# Editing an antibody against the DisA DAC domain

The target is the DAC domain of DisA, the DNA integrity scanning protein of Clostridium botulinum.

Target sequence: DKELMNILKIMAPGTPLREGLENILRAKTGGLLILGDSDQILKLVDGGFKINSEYSPSYVYELAKMDGSIVLSSDLKKILCANAQLIPDSSIPTFETGTRHRTADRVAKQTGAIVIAISQRRNIITVYKGGIKYVLRDS

Starting antibody Fv: VH: QVQLVQSGAEVKKPGASVKVSCKASGYTFTHFDIHWVRQAPGQGLEWMGYIEPGSGNTKYNEKFRGKATMTSDTSASTAYMELSSLRSDDTAVYYCARPKKYEDYLHYWGQGTTVTVSS VL: DIVMTQSPSTLSASVGDRVTITCKASQDIYDDLAWYQQKPGKAPKLLISDADTLESGVPSRFSGSGSGTEFTLTISSLQPDDFATYFCQQIYSEPYTFGQGTKLEIK

Predicted structure:
Amino acid sequence: DKELMNILKIMAPGTPLREGLENILRAKTGGLLILGDSDQILKLVDGGFKINSEYSPSYVYELAKMDGSIVLSSDLKKILCANAQLIPDSSIPTFETGTRHRTADRVAKQTGAIVIAISQRRNIITVYKGGIKYVLRDS
Amino acid sequence: QVQLVQSGAEVKKPGASVKVSCKASGYTFTHFDIHWVRQAPGQGLEWMGYIEPGSGNTKYNEKFRGKATMTSDTSASTAYMELSSLRSDDTAVYYCARPKKYEDYLHYWGQGTTVTVSS
Amino acid sequence: DIVMTQSPSTLSASVGDRVTITCKASQDIYDDLAWYQQKPGKAPKLLISDADTLESGVPSRFSGSGSGTEFTLTISSLQPDDFATYFCQQIYSEPYTFGQGTKLEIK
């Protein structure tokens, strides 16, 4: 419904975000991205490198080769940091397996932000928002 | 510098139990899982499972369910593995290990704890 | 459980040789494979993740390749420090099983 439609719009083929996610699949390193820079989100970010650059699919391709996560501004126009660790409250329940997906689910539940976990090995992009999970396979 | 320091060697009789410790330093203990891996004398490596220290959640290789119990003490930054009802084929070196960020590749290892079970 | 089978079990070689060790998975594990080196009395050391990604501090004479069900570890010019036992491990599906090991010995 409305939440799904909004997510599908920003993930639509041809959007700069979708192109970035597809580039990360090509990088074969996986990925973890959080969309937003509220105080609640920034409190969860540990370490990493400040980037503060204009968003581009080619930049996110290169940054995704590092371990950790990428933080994008709420308007999706800037890459704020890379190589960061997202530290959600571990008491938040999740049914996901694997550290990347457990972290993504918990962060999305805790903050309400859109969090994207990418497993190129299984050709899956998983989008988390507030306990809702959307799995995107091919384009 | 990430470091995992395990408790010393143990010699036990069949039927006893043993609790191996793994003290972590150089990182925030609750941010990473702790895996346990066993190696019987002259044998290969066997993955036993992991514990998520912040939540206490565990995942066991079914081979070791009921034999091993993994716990942690977050205030002491220490993971534990208890082996119950020891048998001679539980004789092995037991390692704790910590993975890389967001992947289960085991980059940091403890020095190992030798457990010997003999009558 | 995914069975990881290494070959050969033992490999004799001389300093300067190029050696390869293979690891076969009983099912498709994509590139979710690690290689470890273990010397006697020591913990394993992670050499390669994701089948072909060399870990920091590992000499460039080590390389990995493969995907799906067949993987190789290659040492391009063997050094004295490389005589050890090598293990592959899959991390595609729990339990995260290891191969049985390949012992690399001095000829």
């Amino acid at each position: 419904d409305k939440e799904l439609m909004n997510i599908l719009k920003i993930m639509a083929p041809g959007t700069p975000l979708r192109e970035g996610l597809e580039n990360i699949l090509r990088a074969k390193t996986g990925g973890l991205l959080i969309l937003g820079d509220s105080d609640q989100i920034l409190k969860l970010v540990d370490g990493g490198f400040k980037i503060n650059s204009e968003y581009s699919p080619s930049y996110v391709y290169e940054l995704a080769k590092m371990d950790g996560s990428i933080v994008l501004s709420s308007d999706l126009k800037k890459i704020l940091c890379a190589n960061a660790q997202l530290i959600p409250d571990s008491s938040i329940p999740t049914f996901e397996t694997g550290t990347r997906h457990r972290t993504a689910d918990r962060v999305a539940k805790q903050t309400g932000a859109i969090v994207i976990a990418i497993s190129q090995r299984r050709n899956i992009i998983t989008v988390y928002k507030g306990g809702i999970k959307y799995v995107l396979r091919d384009s | 510098q990430v470091q995992l320091v395990q408790s010393g060697a143990e010699v036990k009789k069949p039927g006893a139990s043993v609790k191996v410790s793994c003290k972590a330093s150089g990182y925030t203990f609750t941010h990473f899982d702790i895996h346990w891996v066993r190696q019987a004398p002259g044998q290969g490596l066997e993955w036993m499972g992991y514990i998520e220290p912040g939540s206490g959640n565990t995942k066991y290789n079914e081979k070791f369910r009921g034999k091993a119990t993994m716990t942690s003490d977050t205030s002491a930054s220490t993971a534990y593995m208890e082996l119950s009802s020891l048998r001679s084929d539980d004789t092995a070196v037991y390692y704790c290990a910590r993975p890389k960020k967001y992947e289960d590749y085991l980059h940091y290892w403890g020095q190992g704890t030798t457990v010997t079970v003999s009558s | 459980d995914i069975v990881m089978t290494q070959s050969p079990s033992t490999l004799s070689a001389s300093v300067g040789d190029r050696v390869t060790i293979t690891c076969k998975a009983s099912q498709d594990i994509y590139d979710d494979l690690a290689w470890y080196q273990q010397k006697p009395g020591k913990a394993p050391k992670l050499l390669i993740s994701d089948a072909d990604t060399l870990e920091s501090g590992v000499p460039s004479r080590f390389s990995g390749s493969g995907s799906g069900t067949e993987f190789t570890l290659t040492i391009s010019s063997l050094q004295p420090d490389d005589f050890a036992t090598y293990f592959c491990q899959q991390i595609y599906s729990e339990p995260y099983t290891f191969g049985q090991g390949t012992k690399l010995e001095i000829k």

Numbering is sequential along each chain. Antibody residues carry VH or VL, and residues without a prefix belong to the target.

The site includes a helix bearing R100, R102, T103 and R106, strand residue L32, and loops bearing D46, G68, Q85 to I87, S90, T97 and Q120 to R122. All structures and outcomes here are computed, not measured. Each variant is built on the best design so far, the incumbent, and compared with it.

## VH K100Y

VH K100, in CDR-H3, only grazes D67. Is a tyrosine here deleterious to binding?

Yes, it is predicted to be deleterious, and the starting design stays. The model cannot place the tyrosine reliably, so contacts offer no explanation.

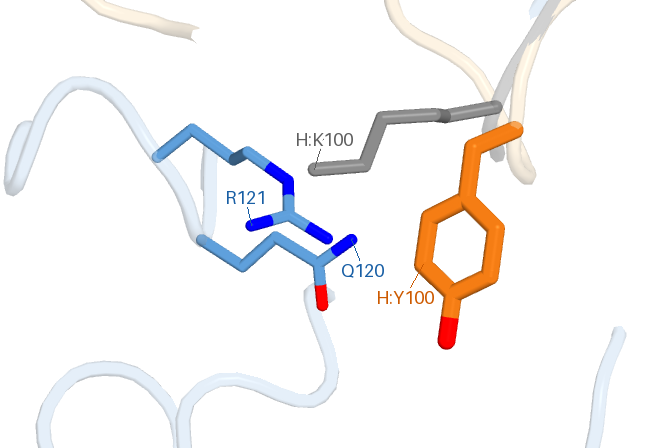
VH K100Y near Q120 and R121, with the old binder laid onto the new pose, the old side chain gray, the new one orange and target residues blue. Only one of the repeated predictions is pictured each time, with dashes for its possible hydrogen bonds; the text follows the consensus of the predictions, so the two can differ.

## VL Y92W

VL Y92, in CDR-L3, rests against R122 and hydrogen-bonds to it through its own backbone. If the antibody carried tryptophan instead, would binding get stronger?

No, predicted binding stays about the same, and the edit is dropped. Tryptophan keeps the packing without the hydrogen bond, which suggests that either aromatic ring can lie against this arginine.

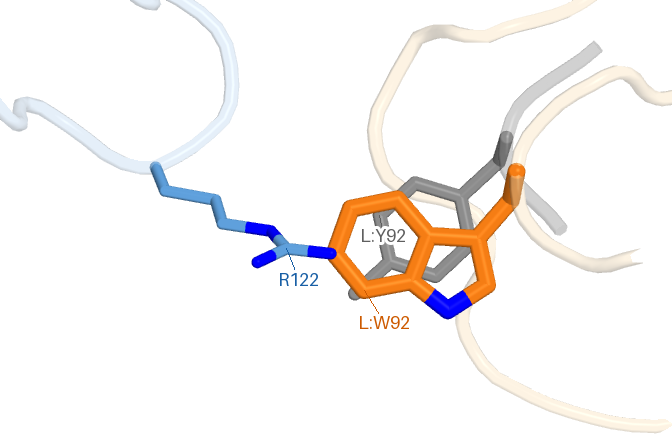
VL Y92W beside R122.

## VH D33T + VL D31Q

VH D33, in CDR-H1, forms a salt bridge with R102, while VL D31, in CDR-L1, lies against R121. Say we make them threonine and glutamine, respectively. Gain, loss, or no real change?

A predicted gain, and this variant becomes the incumbent. VH T33 has no steady partner, and VL Q31 only brushes R121. Elsewhere, VH H31 gains a hydrogen bond to D46 and VH N57 to the S90 backbone, while VH E52 loses its bridge to R102. The benefit may come from a resettled interface, but neither edit can be credited alone.

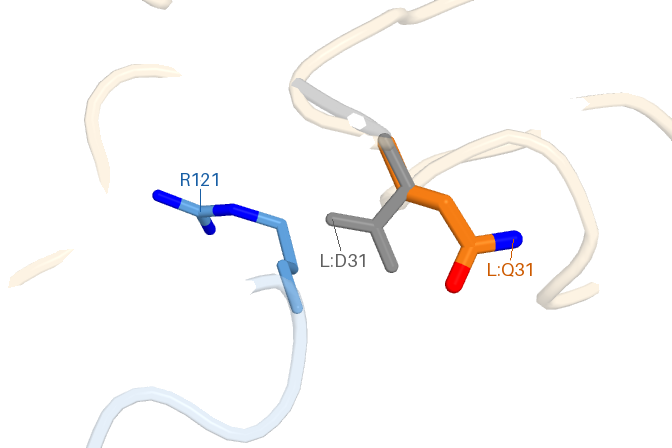
VL D31Q beside R121, with the old binder laid onto the new pose.

## VL I91Y

VL I91, in CDR-L3, hardly reaches R121. Is replacing it with tyrosine deleterious?

No, it is predicted to be advantageous, and it is carried forward. The tyrosine packs against R121, and VH E103 gains a salt bridge to the same residue. A broad ring probably supports the flat end of arginine better than a short, branched side chain does.

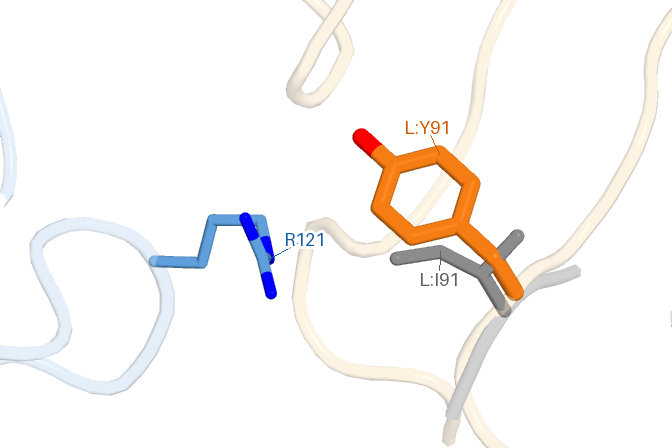
VL I91Y beside R121.

## VH N57Q

VH N57, in CDR-H2, hydrogen-bonds to the S90 backbone. Would glutamine, one carbon longer, strengthen binding?

No, modelled binding weakens instead, so asparagine stays. Glutamine keeps that bond and adds another to R106, but VH Y50 loses its hydrogen bond to R102 and packing shifts around Q85 and D67. The extra reach may cost more in disturbance than it earns.

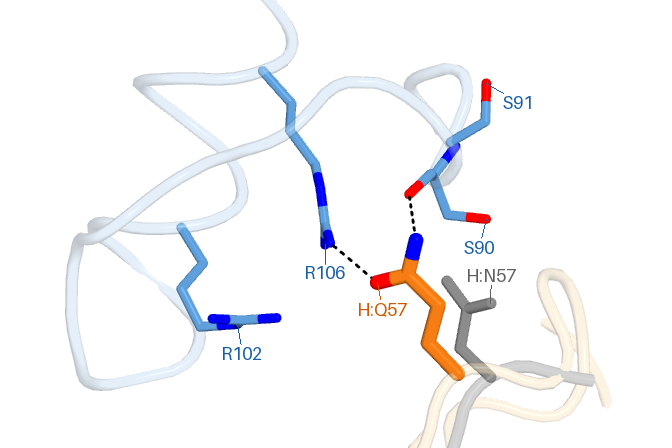
VH N57Q with S90, S91, R102 and R106.

## VH Y102M

VH Y102, in CDR-H3, nestles among L32, G68, S69, Q85, R100 and T103 and hydrogen-bonds to the L86 backbone. Say we put methionine there. Gain, loss, or little change?

A large predicted loss, and the incumbent stands. No reliable pose emerges for methionine. It has neither a ring nor a hydroxyl, so it plausibly cannot reproduce tyrosine's combination of broad packing and polar anchoring.

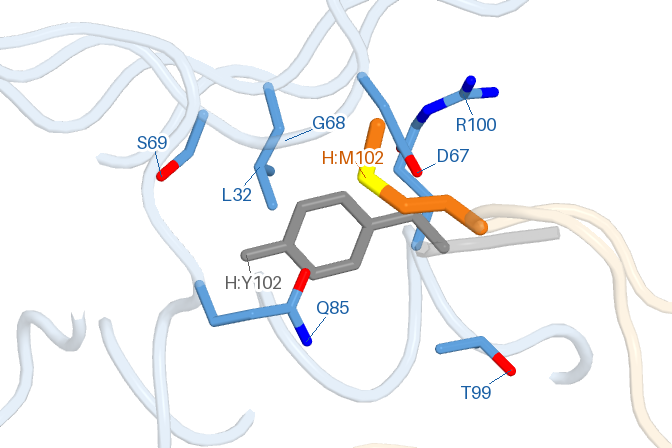
VH Y102M with L32, D67, G68, S69, Q85, T99 and R100.

## VH E52Q + VH Y102N

VH E52, in CDR-H2, pairs with R106, and VH Y102 still fills its niche beside L32 and L86. Are glutamine at the first position and asparagine at the second deleterious together?

Yes, the prediction is unfavorable, and neither is kept. VH Q52 gives up the salt bridge and merely skims S90. VH N102 still bonds to the L86 backbone, but of the tyrosine's packing partners it retains only L32. Lost charge and lost surface could both contribute.

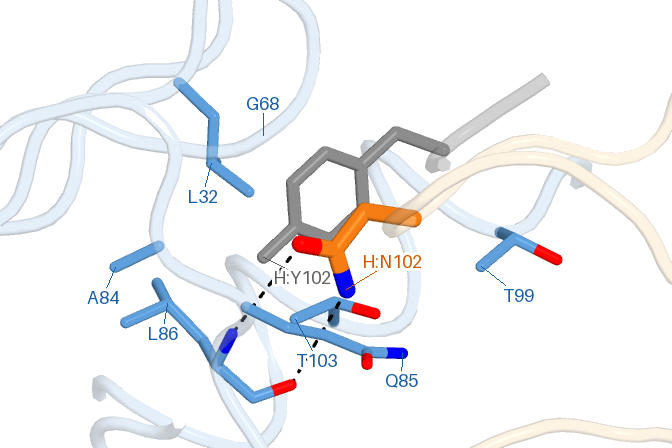
VH Y102N with L32, G68, A84, Q85, L86, T99 and T103.

## VH H31N + VH Y102Q + VL Q31D

VH H31, in CDR-H1, touches D46 and I87 and hydrogen-bonds to D46 and Q85. VH Y102 spans its niche from L32 to R100, and VL Q31 now leans on R121. With asparagine, glutamine and aspartate in their respective places, would binding get stronger?

No, it is expected to weaken, and the incumbent remains. VH N31 preserves most of the histidine's contacts, and VL D31 adds a hydrogen bond to Q120. VH Q102 bonds to T103 but loses L86, S69 and R100. Meanwhile, VH E103 and VL D32 lose their bridges to R121. Removing the tyrosine is a likely contributor, given the earlier replacements, though this variant does not isolate it.

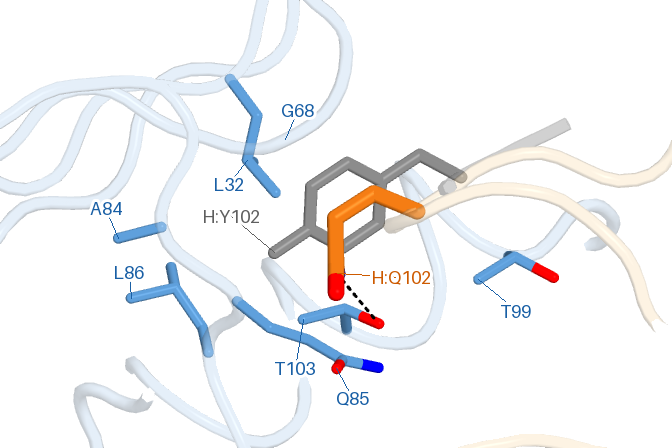
VH Y102Q with L32, G68, A84, Q85, L86, T99 and T103.

## VL Q31E + VL E94L

VL Q31 lies against R121, and VL E94, in CDR-L3, has a salt bridge to R102. Say we make the first glutamate and the second leucine. Gain, loss, or no real change?

A computed loss, so the pair is set aside. VL E31 stays against R121, while VL L94 finds no lasting contact. R102 loses both that salt bridge and its hydrogen bond from VH Y50. Leaving this arginine short of partners may be the cost.

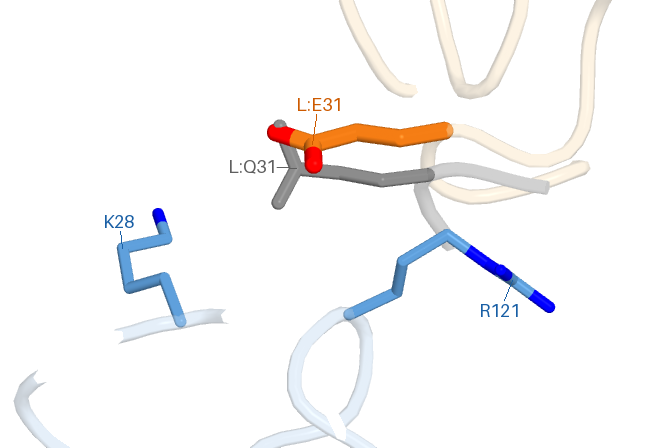
VL Q31E with K28 and R121.

## VH K101L

VH K101, in CDR-H3, contacts D67 and G68 and hydrogen-bonds to the N83 backbone. Is leucine deleterious here?

No, it is advantageous in the model and joins the incumbent. Leucine gives up the hydrogen bond and settles against G68 and Q85. A nonpolar side chain may suit this spot because it packs without the cost of stripping water from a charge.

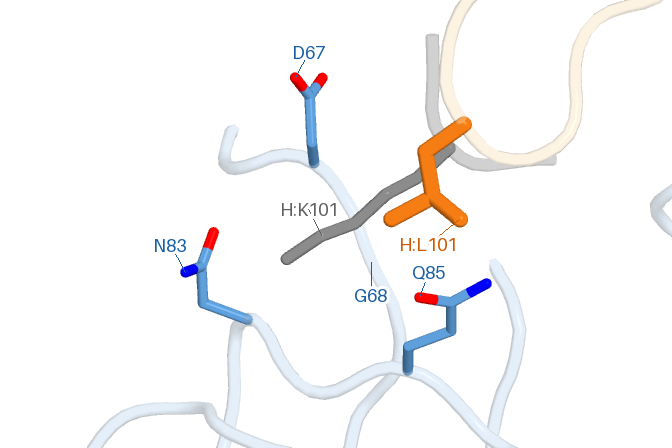
VH K101L with D67, G68, N83 and Q85.

## VL Q31E

VL Q31 still rests on R121. If glutamate came in alone, would binding get stronger?

No, predicted binding is about the same, and glutamine stays. Glutamate keeps the packing and adds a salt bridge to K28, perhaps too exposed to be worth much. This points toward VL E94L as the source of the earlier pair's loss, although the incumbent has changed since then.

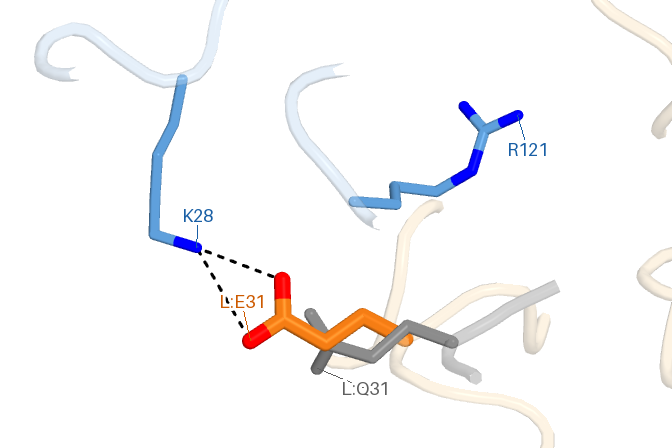
VL Q31E with K28 and R121.

## VH E103H

VH E103, in CDR-H3, forms salt bridges with R100 and R121. Say we swap in histidine. Gain, loss, or no real change?

No real change is predicted, and glutamate is retained. Histidine trades the bridges for a hydrogen bond to D67, and VL Y91 loses touch with R121. New packing by VH F32 and VH Y102 around Q85 may compensate.

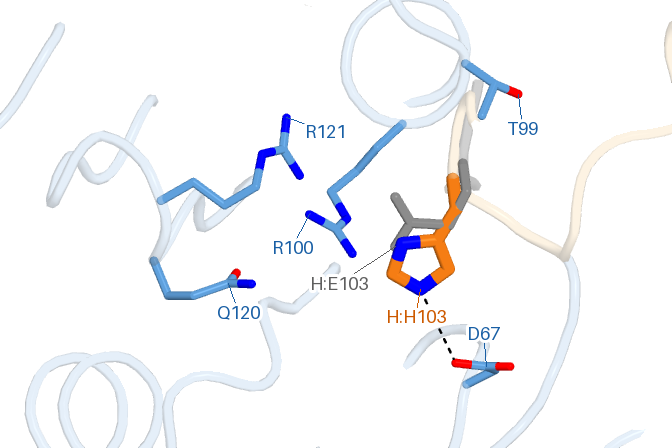
VH E103H with D67, T99, R100, Q120 and R121.

## VH H31K

VH H31 sits against D46, Q85 and I87, with its backbone hydrogen-bonded to Q85. Is lysine deleterious at this position?

Yes, the predicted loss is large, and histidine stays. Lysine keeps those contacts and even adds a salt bridge to D46, so its own contacts do not explain the result. The cost may lie in CDR-H2, where VH E52 loses its bridge to R102 and VH S55 lets go of S90.

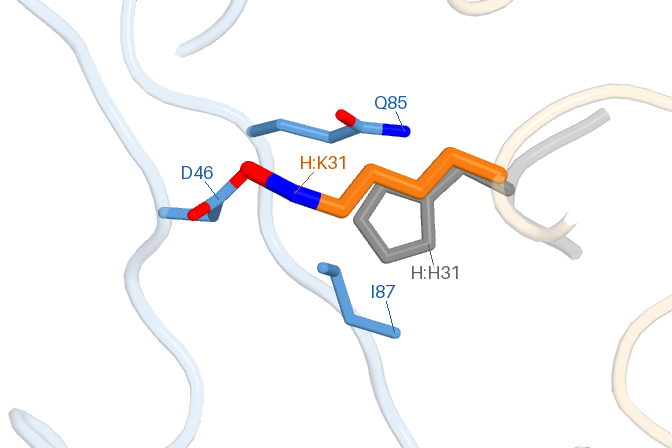
VH H31K with D46, Q85 and I87.

## VH T33D + VL Q31E + VL E94L

VH T33 scarcely reaches R102, VL Q31 lies against R121, and VL E94 bridges to R102. If they became aspartate, glutamate and leucine, respectively, would binding get stronger?

Yes, it is predicted to get stronger, and all three edits are kept. VH D33 restores its original salt bridge to R102, and VH Y50 packs against that arginine. VL E31 remains on R121, and VL L94 now meets T97.

The same VL pair accompanies a predicted loss earlier, so context matters. Plausibly, VH D33 takes over the pairing with R102 and frees VL position 94 for nonpolar packing. VH L101 is also present this time, however, so the aspartate cannot take sole credit.

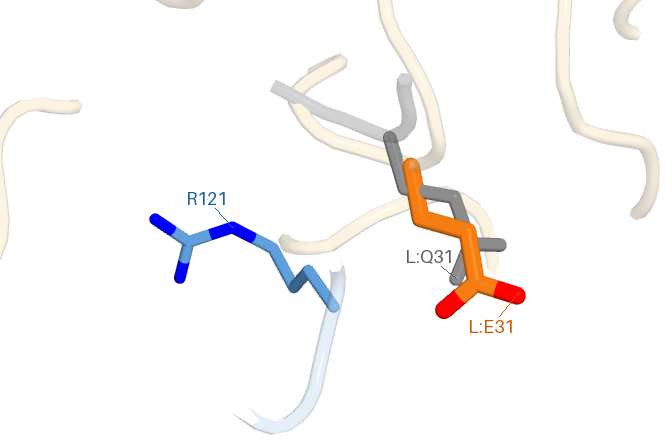
VL Q31E beside R121.

## What does this target want from a binder?

The best design overall is: VH: QVQLVQSGAEVKKPGASVKVSCKASGYTFTHFDIHWVRQAPGQGLEWMGYIEPGSGNTKYNEKFRGKATMTSDTSASTAYMELSSLRSDDTAVYYCARPKLYEDYLHYWGQGTTVTVSS VL: DIVMTQSPSTLSASVGDRVTITCKASQDIYEDLAWYQQKPGKAPKLLISDADTLESGVPSRFSGSGSGTEFTLTISSLQPDDFATYFCQQYYSLPYTFGQGTKLEIK

It differs from the start by VH K101L + VL D31E + VL I91Y + VL E94L. Its predicted binding is far better, and its interface is modelled with confidence.

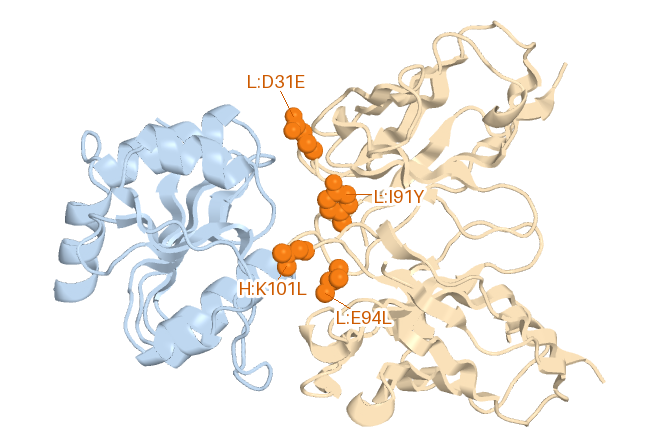
The whole final complex, with the target pale blue, the binder pale orange and side chains that differ from the start as orange spheres.

The predictions favor tyrosine at VH 102, packed among L32, G68, Q85, R100 and T103 and bonded to the L86 backbone. Every variant replacing it fares worse. They also prefer leucine to lysine at VH 101, histidine to lysine at VH 31, and asparagine to glutamine at VH 57.

Around the target's arginines, the favored design combines acids with aromatic rings. VH D33 and VH E52 pair with R102, the latter also with R106. VL D32 and VL D50 pair with R121, while VL Y30 and VL Y92 lie against R122. Tyrosine is favored over isoleucine at VL 91, although its R121 contact does not persist in the final model. Leucine at VL 94 appears in an improved design only alongside VH D33 and VH L101. VL 31, VL 92 and VH 103 each tolerate the single edit tried there.

The predictions argue against shrinking the central tyrosine, removing a partner of R102 without compensation elsewhere, and trusting a new salt bridge or hydrogen bond before checking what the rest of the interface gives up.